The starting design is a 118-residue nanobody, modelled against a largely helical, acid-rich face of a TetR-family transcriptional regulator from Actinomycetes.

Target sequence: MRREELLDAAEDLLCDQGSQALTLAAVAERAGCSKGGLLYHFSSKEALIKGMVERLIEDFDQLIAAQGHDTYTKNYLAATFAAVQSGRLRRWAVVTGASGNLYLLAPLRVAMARWHREGLGSEPDPAAAQIVRLACEGLWDVATHDPDLYDDDHYAELKRRLLDLLPA

Starting nanobody: QVQLVETGGGLVQPGGSLKLSCAASGSLSSFGLVGWYRQAPGKQRELVATMLRRYAIFSEDSVKGRFTISRDNAKNTVYLQMNSLKPEDTAVYYCNAFNVRKYSENYWGQGTQVTVSS

Predicted complex (target, then binder):
């Protein structure tokens, strides 16, 4: 069983049935492997949650890098809203919301600090860039606590308005 | 190391459909992002759709309802099904495979022309 398939099963279980359903036995069953096969990759539930957190950080960085705009903030904005449109932001929020252990959240806090500071001094308008990044961070919080607060039309308008704050 | 070859482009009338295919010379399973960009004349290359692992990501809502992206890792191929084509979809479409763990591993095809004319 590949490590990525176990992370997929864990994420699906968490998103479909909530944090209390997330057990090593349930993940192994959903992935179609033995508990021993799962333990080969993940020694504990904490290791599994850490793996999911680390993967979402990697995936968001990939999505930012894929956007191709001329500033980091435009790429960050585009990646955030691409994640919203795909349902990825909501699923990532469920993963982060399931982390109750400070050590499991430490990689995310490091990543969030980096996302906030990356290339800020090189932005044409650093203050506007900070505003846009803070607004995007707010959407992560909304996705965590009230994922249905905004519909697709509202998200499209928010993206357009935030992009308008940034120099052309 | 990995070569990407696009096929399926051509001339089509508004409302028509095209299916683009991108065949890779090697395994696509290690790439976190495998997808499609487009570049219209005088414009910058832009993301159209990509597979982020098993999930389809679209750049805009307007293409999400009309386009479908899929990947077949066993065949080392990614597909873009384009329906309800509009003149503004006219562009060269490029296949891309990107490995985030090695930012220097970013492979592009040579592109295939899609022309939608009334």

Numbering runs sequentially along each chain, not by an antibody scheme. In the binder's CDR2 loop, Arg53 and Arg54 pair with target carboxylates, Tyr55 makes hydrogen bonds, and Leu52 and Ile57 add nonpolar contact. Leu33 of CDR1 and Phe98 and Val100 of CDR3 lie along target Gln62 and Ala65, while framework Tyr37 hydrogen-bonds to the backbone of target Ala66.

Every structure here, and every gain, loss or tie, is computed rather than measured. Each step makes one replacement in the baseline, the best binder design so far.

## Step 1: p.Ala56Tyr

Ala56 in CDR2, which only grazes target Ser86, becomes tyrosine. On a quick pass, the prediction is that this hurts binding badly. The variant has no reliable placement on the target, perhaps because an aromatic ring cannot fit where a methyl group sat. Ala56 stays.

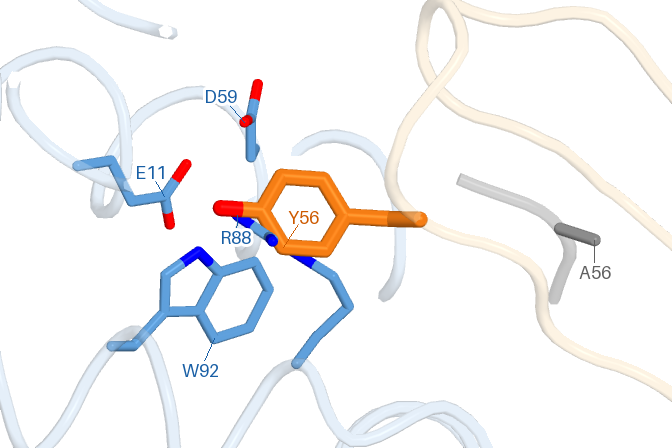
Close-up of p.Ala56Tyr laid onto the earlier pose, with the old side chain gray, the new one orange, and target Glu11, Asp59, Arg88 and Trp92 blue. Dashes in these pictures mark polar contacts in a single prediction; the discussion ignores those that don't recur across predictions.

## Step 2: p.Tyr55Pro

Proline replaces Tyr55 in CDR2, which hydrogen-bonds to target Glu11 and Arg88 and leans on the latter. The variant's predicted affinity is far lower than the baseline's. No dependable pose emerges. Proline cannot make those bonds and restricts the backbone, and either effect could be responsible. Tyr55 stays.

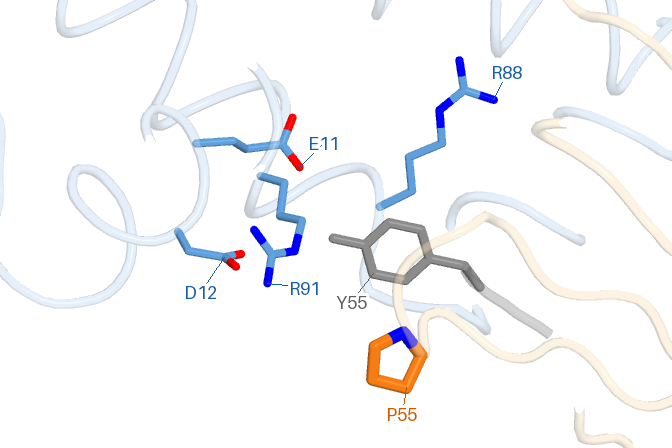
The p.Tyr55Pro site with target Glu11, Asp12, Arg88 and Arg91.

## Step 3: p.Gly32Pro

Proline replaces Gly32 in CDR1, which just brushes target Gln62. The variant is expected to bind more strongly, and it becomes the baseline. Pro32 rests against Gln62, binder Asn99 and the Val100 backbone gain hydrogen bonds to that same glutamine, and binder Phe98 reaches target Ala66. The ring probably adds contact surface while steadying a loop that glycine left flexible.

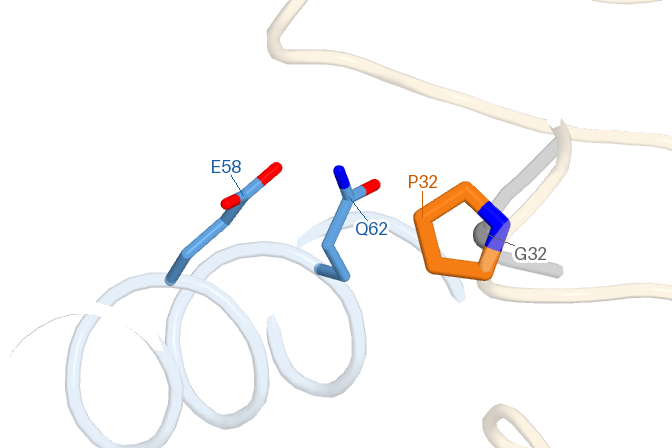
The p.Gly32Pro site with target Glu58 and Gln62.

## Step 4: p.Leu52Phe

Leu52 in CDR2, lying against target Asp59, becomes phenylalanine. This leaves the binder's modelled hold much looser than the baseline's. The complex is too uncertain to read contacts from. Both residues are hydrophobic, so the ring's size or flat shape is the likelier problem. Leu52 stays.

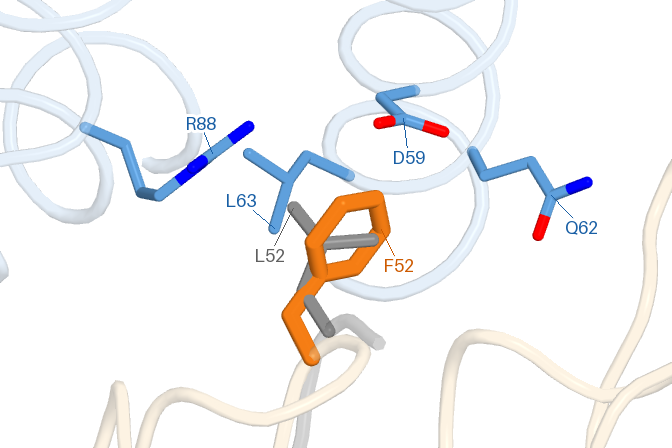
The p.Leu52Phe site with target Asp59, Gln62, Leu63 and Arg88.

## Step 5: p.Leu52Ser

The same leucine, against target Asp59, now becomes small, polar serine. In this mutant, computed binding is greatly diminished. Again there is no trustworthy pose. Serine could in principle hydrogen-bond to an aspartate, but leucine's nonpolar bulk appears to matter more. The baseline is unchanged.

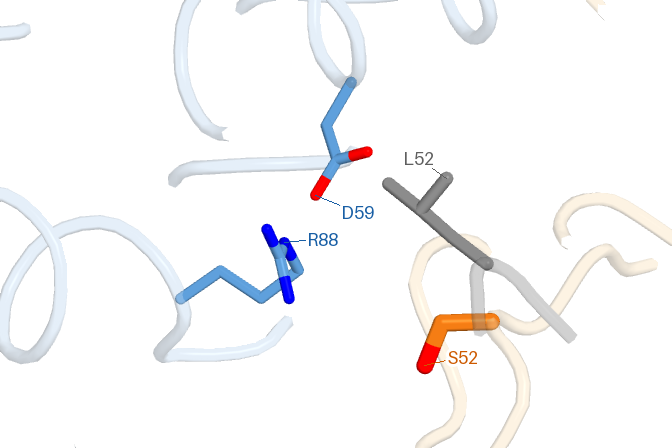
The p.Leu52Ser variant laid onto the earlier pose, with target Asp59 and Arg88.

## Step 6: p.Leu33Ile

Leu33 in CDR1, which touches target Gln62, becomes its isomer isoleucine. A quick look at the prediction suggests that this helps binding. Ile33 keeps the Gln62 contact and adds target Ala66, one helical turn along. Branching closer to the backbone may fit this surface better. Ile33 joins Pro32 in the baseline.

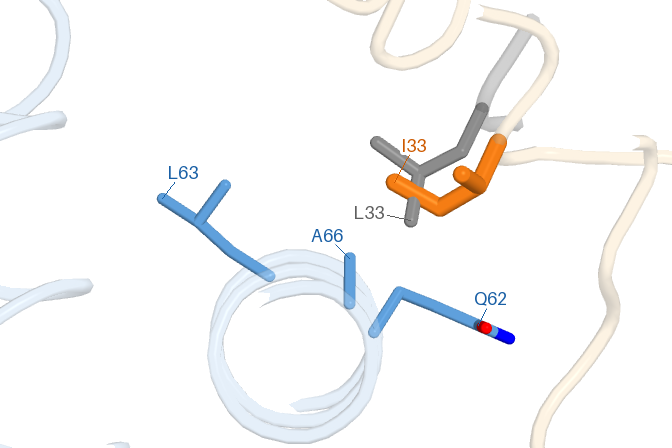
The p.Leu33Ile site with target Gln62, Leu63 and Ala66.

## Step 7: p.Arg54Lys

Lysine replaces Arg54 in CDR2, which forms salt bridges with target Asp8, Glu11 and Asp12, close to the like-charged target Arg91. Computed affinity comes out lower than the baseline's. Lys54 bridges only to Asp12. The charge is the same, but arginine's broad guanidinium group can probably span several carboxylates better than a single amine can. Arg54 stays.

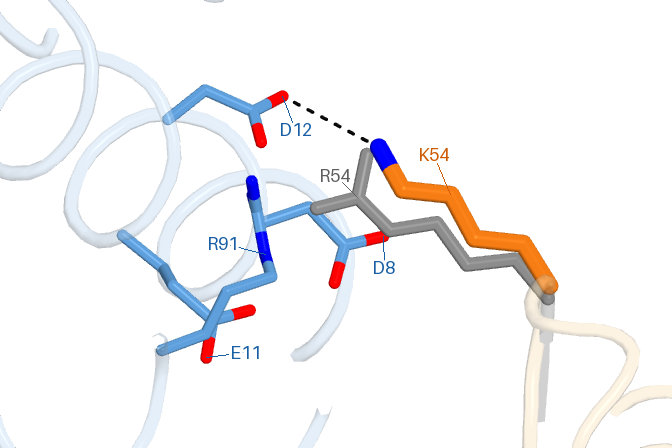
The p.Arg54Lys site with target Asp8, Glu11, Asp12 and Arg91.

## Step 8: p.Val100Ile

Isoleucine replaces Val100 in CDR3, which sits on target Gln62 and Ala65 and bonds to Gln62 through its backbone. The variant is predicted to bind about as strongly as the baseline. Ile100 makes the same contacts, so its extra carbon seems to add little. Elsewhere, binder Arg101 gains a salt bridge to target Asp61, while binder Arg53 loses one to target Glu58. Val100 stays.

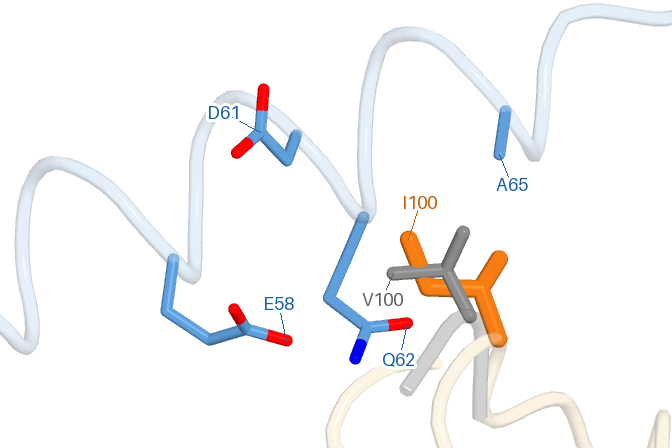
The p.Val100Ile site with target Glu58, Asp61, Gln62 and Ala65.

## Step 9: p.Phe98Leu

Phe98 in CDR3, resting on target Ala65, becomes leucine. The replacement leaves the predicted hold on the target tighter. Leu98 covers both target Ala65 and Ala66. Two alanines offer a shallow nonpolar patch, which a smaller, more flexible side chain may follow more closely than a rigid ring. Leu98 enters the baseline.

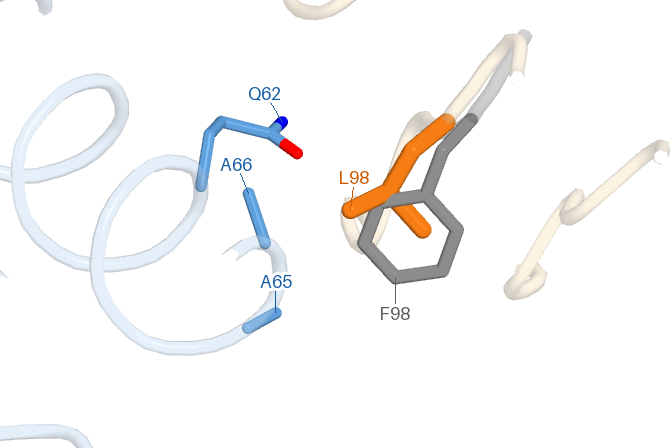
The p.Phe98Leu site with target Gln62, Ala65 and Ala66.

## Step 10: p.Tyr103Gly

Tyr103 in CDR3, which has no persistent contact with the target, becomes glycine. In this mutant, modelled binding is roughly preserved. Gly103 makes no lasting contact either, suggesting that the position contributes little to the interface. The baseline keeps Tyr103.

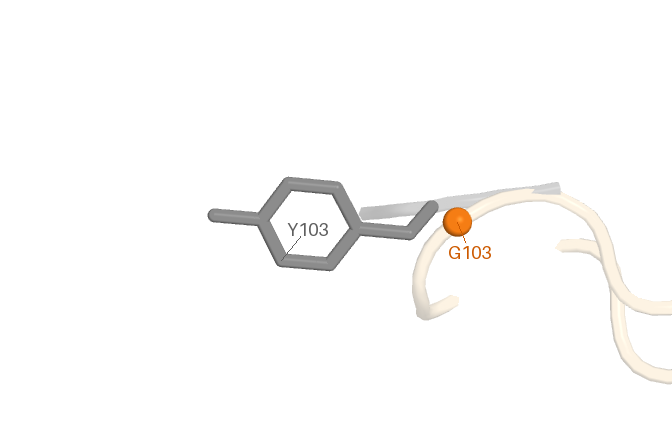
The p.Tyr103Gly site, with no target residue near enough to draw.

## Step 11: p.Arg54Lys

Lysine is tried at position 54 with Leu98 now present, and the arginine it replaces still bridges target Asp8, Glu11 and Asp12. At a glance, the replacement hurts predicted binding. Lys54 only skims the two aspartates, and binder Tyr55 loses its bond to target Glu11. New contacts, binder Ile57 with target Arg88 and binder Phe58 with target Ala82, apparently cannot compensate. Arg54 stays.

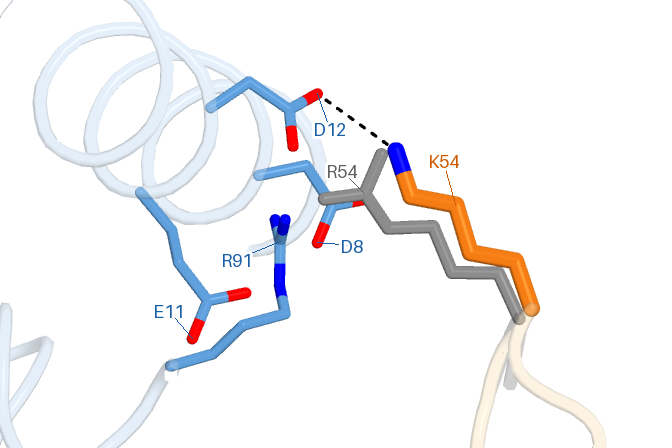
The p.Arg54Lys replacement beside target Asp8, Glu11, Asp12 and Arg91.

## Step 12: p.Arg53Lys

Lysine replaces Arg53 in CDR2, which bridges target Glu4, Glu58 and Asp59 and lies against target Arg55 despite their like charges. Modelled affinity is far below the baseline's. Lys53 keeps the bridges to Glu4 and Asp59 but misses Glu58. The pose shifts, and binder Arg54 loses its packing against target Asp8 and its bridge to Asp12, so the disturbance seems to spread to the neighbouring acidic cluster. Arg53 stays.

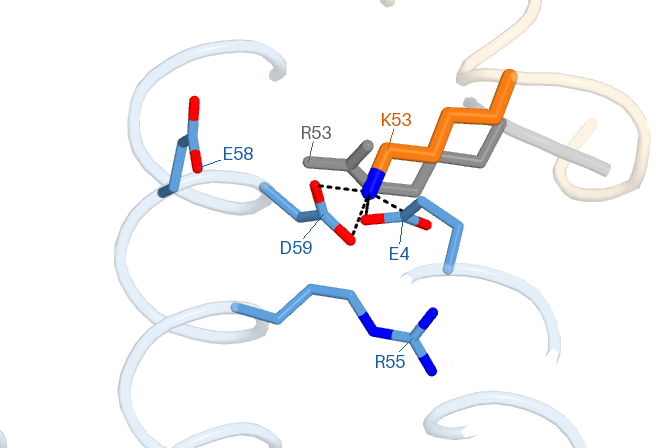
The p.Arg53Lys site with target Glu4, Arg55, Glu58 and Asp59.

## Step 13: p.Arg53Gly

The same arginine, paired with target Glu4, Glu58 and Asp59, becomes glycine. The variant is expected to bind less strongly. Gly53 has no stable contact, and the missing salt bridges are the likely cost. Local contacts do not explain why glycine fares less badly than lysine, though the shifted pose with lysine may matter. The baseline is unchanged.

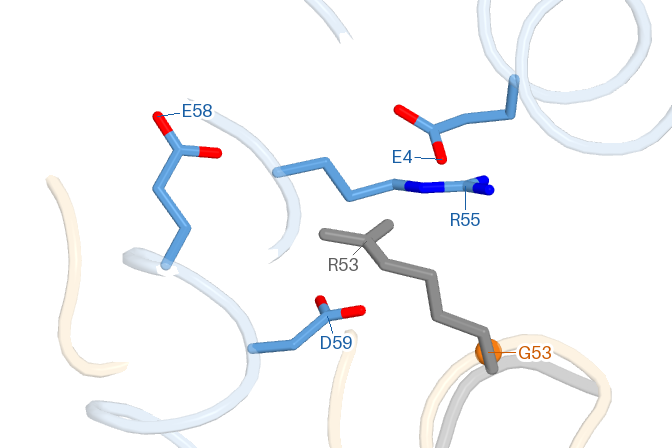
The p.Arg53Gly site with target Glu4, Arg55, Glu58 and Asp59.

## Step 14: p.Leu98Ile

Leu98 in CDR3, covering target Ala65 and Ala66, becomes isoleucine. This leaves the computed hold much looser than the baseline's. Ile98 touches the same alanines, so the contacts do not account for the drop. Branching next to the backbone might strain the base of the loop, but that is conjecture. Leu98 stays.

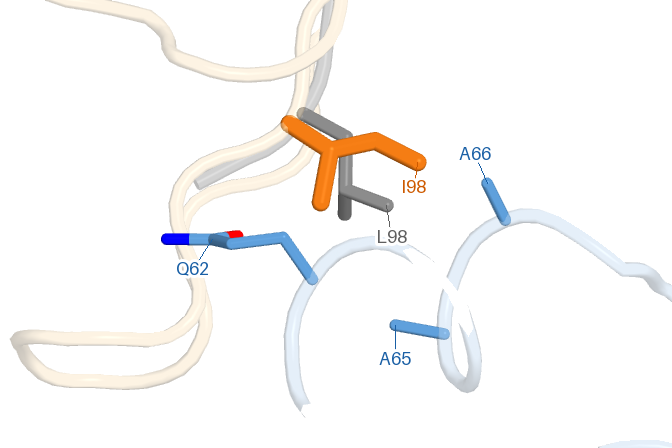
The p.Leu98Ile site with target Gln62, Ala65 and Ala66.

## Step 15: p.Leu52Tyr

Tyrosine replaces Leu52, which in this baseline sits against target Asp59 and Trp92. The mutant's predicted binding is sharply diminished, and no convincing pose is found. With phenylalanine and serine also faring poorly, the site appears to need a nonpolar side chain of about leucine's size and shape. Leu52 stays.

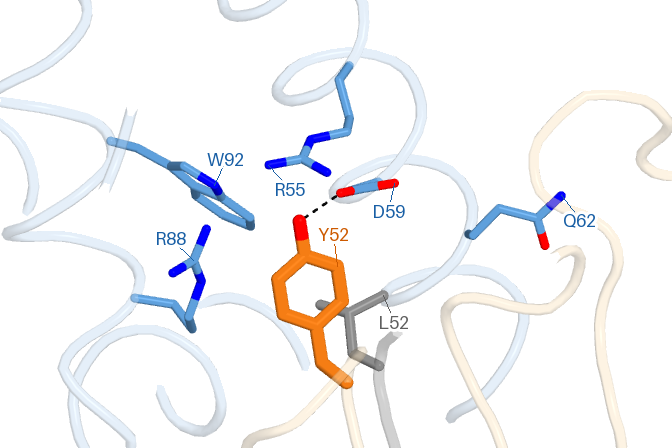
The p.Leu52Tyr site with target Arg55, Asp59, Gln62, Arg88 and Trp92.

## Step 16: p.Tyr55Asn

Asparagine replaces Tyr55, which bonds to target Glu11 and Arg88 and lies along that arginine. A quick reading of the prediction is that this hurts binding. Asn55 keeps a hydrogen bond to Arg88 but loses the packing and the Glu11 bond, probably for lack of a ring and of reach. Binder Ile33 and Leu52 pick up target Leu63 and Arg88 respectively, without making up the difference. Tyr55 stays.

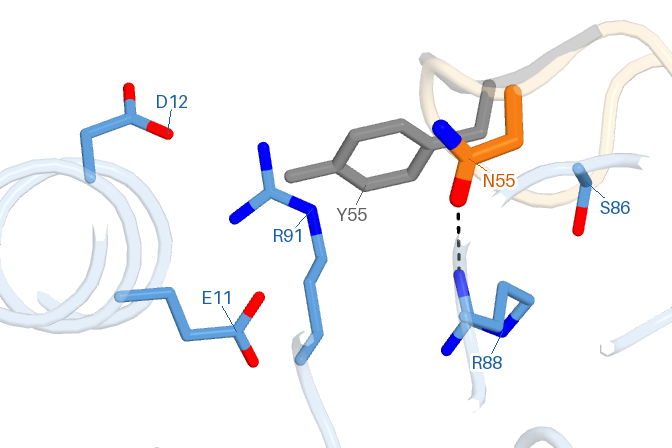
The p.Tyr55Asn site with target Glu11, Asp12, Ser86, Arg88 and Arg91.

## Step 17: p.Ile33Arg

Ile33 in CDR1, in contact with target Gln62 and Ala66, becomes arginine. The variant is predicted to bind far less strongly and cannot be placed with confidence. Although the target has many acids nearby, this spot is uncharged and probably has neither room nor a partner for a long cation. Ile33 stays.

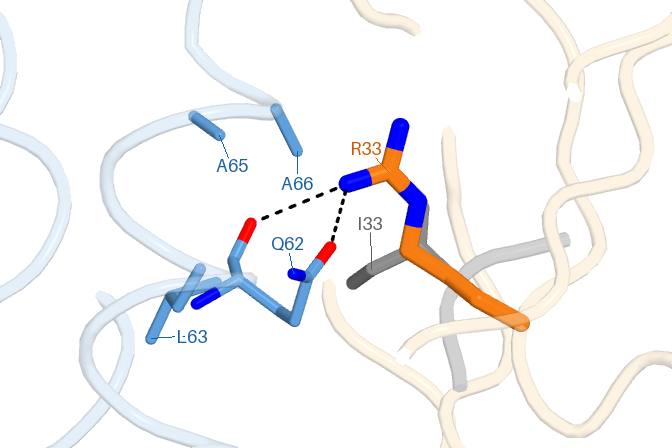
The p.Ile33Arg site with target Gln62, Leu63, Ala65 and Ala66.

## The resulting design

The best design is p.Gly32Pro + p.Leu33Ile + p.Phe98Leu. It is predicted to bind far better than the start, with a confidently modelled interface.

Final sequence: QVQLVETGGGLVQPGGSLKLSCAASGSLSSFPIVGWYRQAPGKQRELVATMLRRYAIFSEDSVKGRFTISRDNAKNTVYLQMNSLKPEDTAVYYCNALNVRKYSENYWGQGTQVTVSS

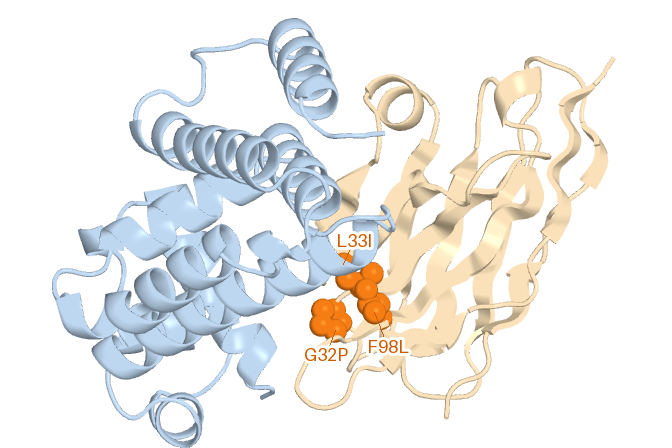
The whole final complex, with the target pale blue, the binder pale orange and the side chains that differ from the start as orange spheres.

The predictions favor a binder that serves two kinds of surface. For the charged one, they favor CDR2 as it began: Arg53 for target Glu4, Glu58 and Asp59, Arg54 for target Asp8, Glu11 and Asp12, and Tyr55, a ring with a hydroxyl, for target Glu11 and Arg88. Beside them belong a medium-sized aliphatic residue, Leu52, and a small one, Ala56.

On the uncharged stretch at target Gln62, Ala65 and Ala66, where the improving replacements all sit, they favor compact nonpolar side chains: Pro32, Ile33, Leu98, and valine or isoleucine at binder position 100. Position 103 seems to matter little.

The binder changes they disfavor are lysine for either CDR2 arginine, glycine at 53, aromatic rings or serine at 52, proline or asparagine at 55, tyrosine at 56 and arginine at 33. Even isomers need checking site by site, since predicted binding prefers isoleucine to leucine at 33 and strongly prefers the reverse at 98.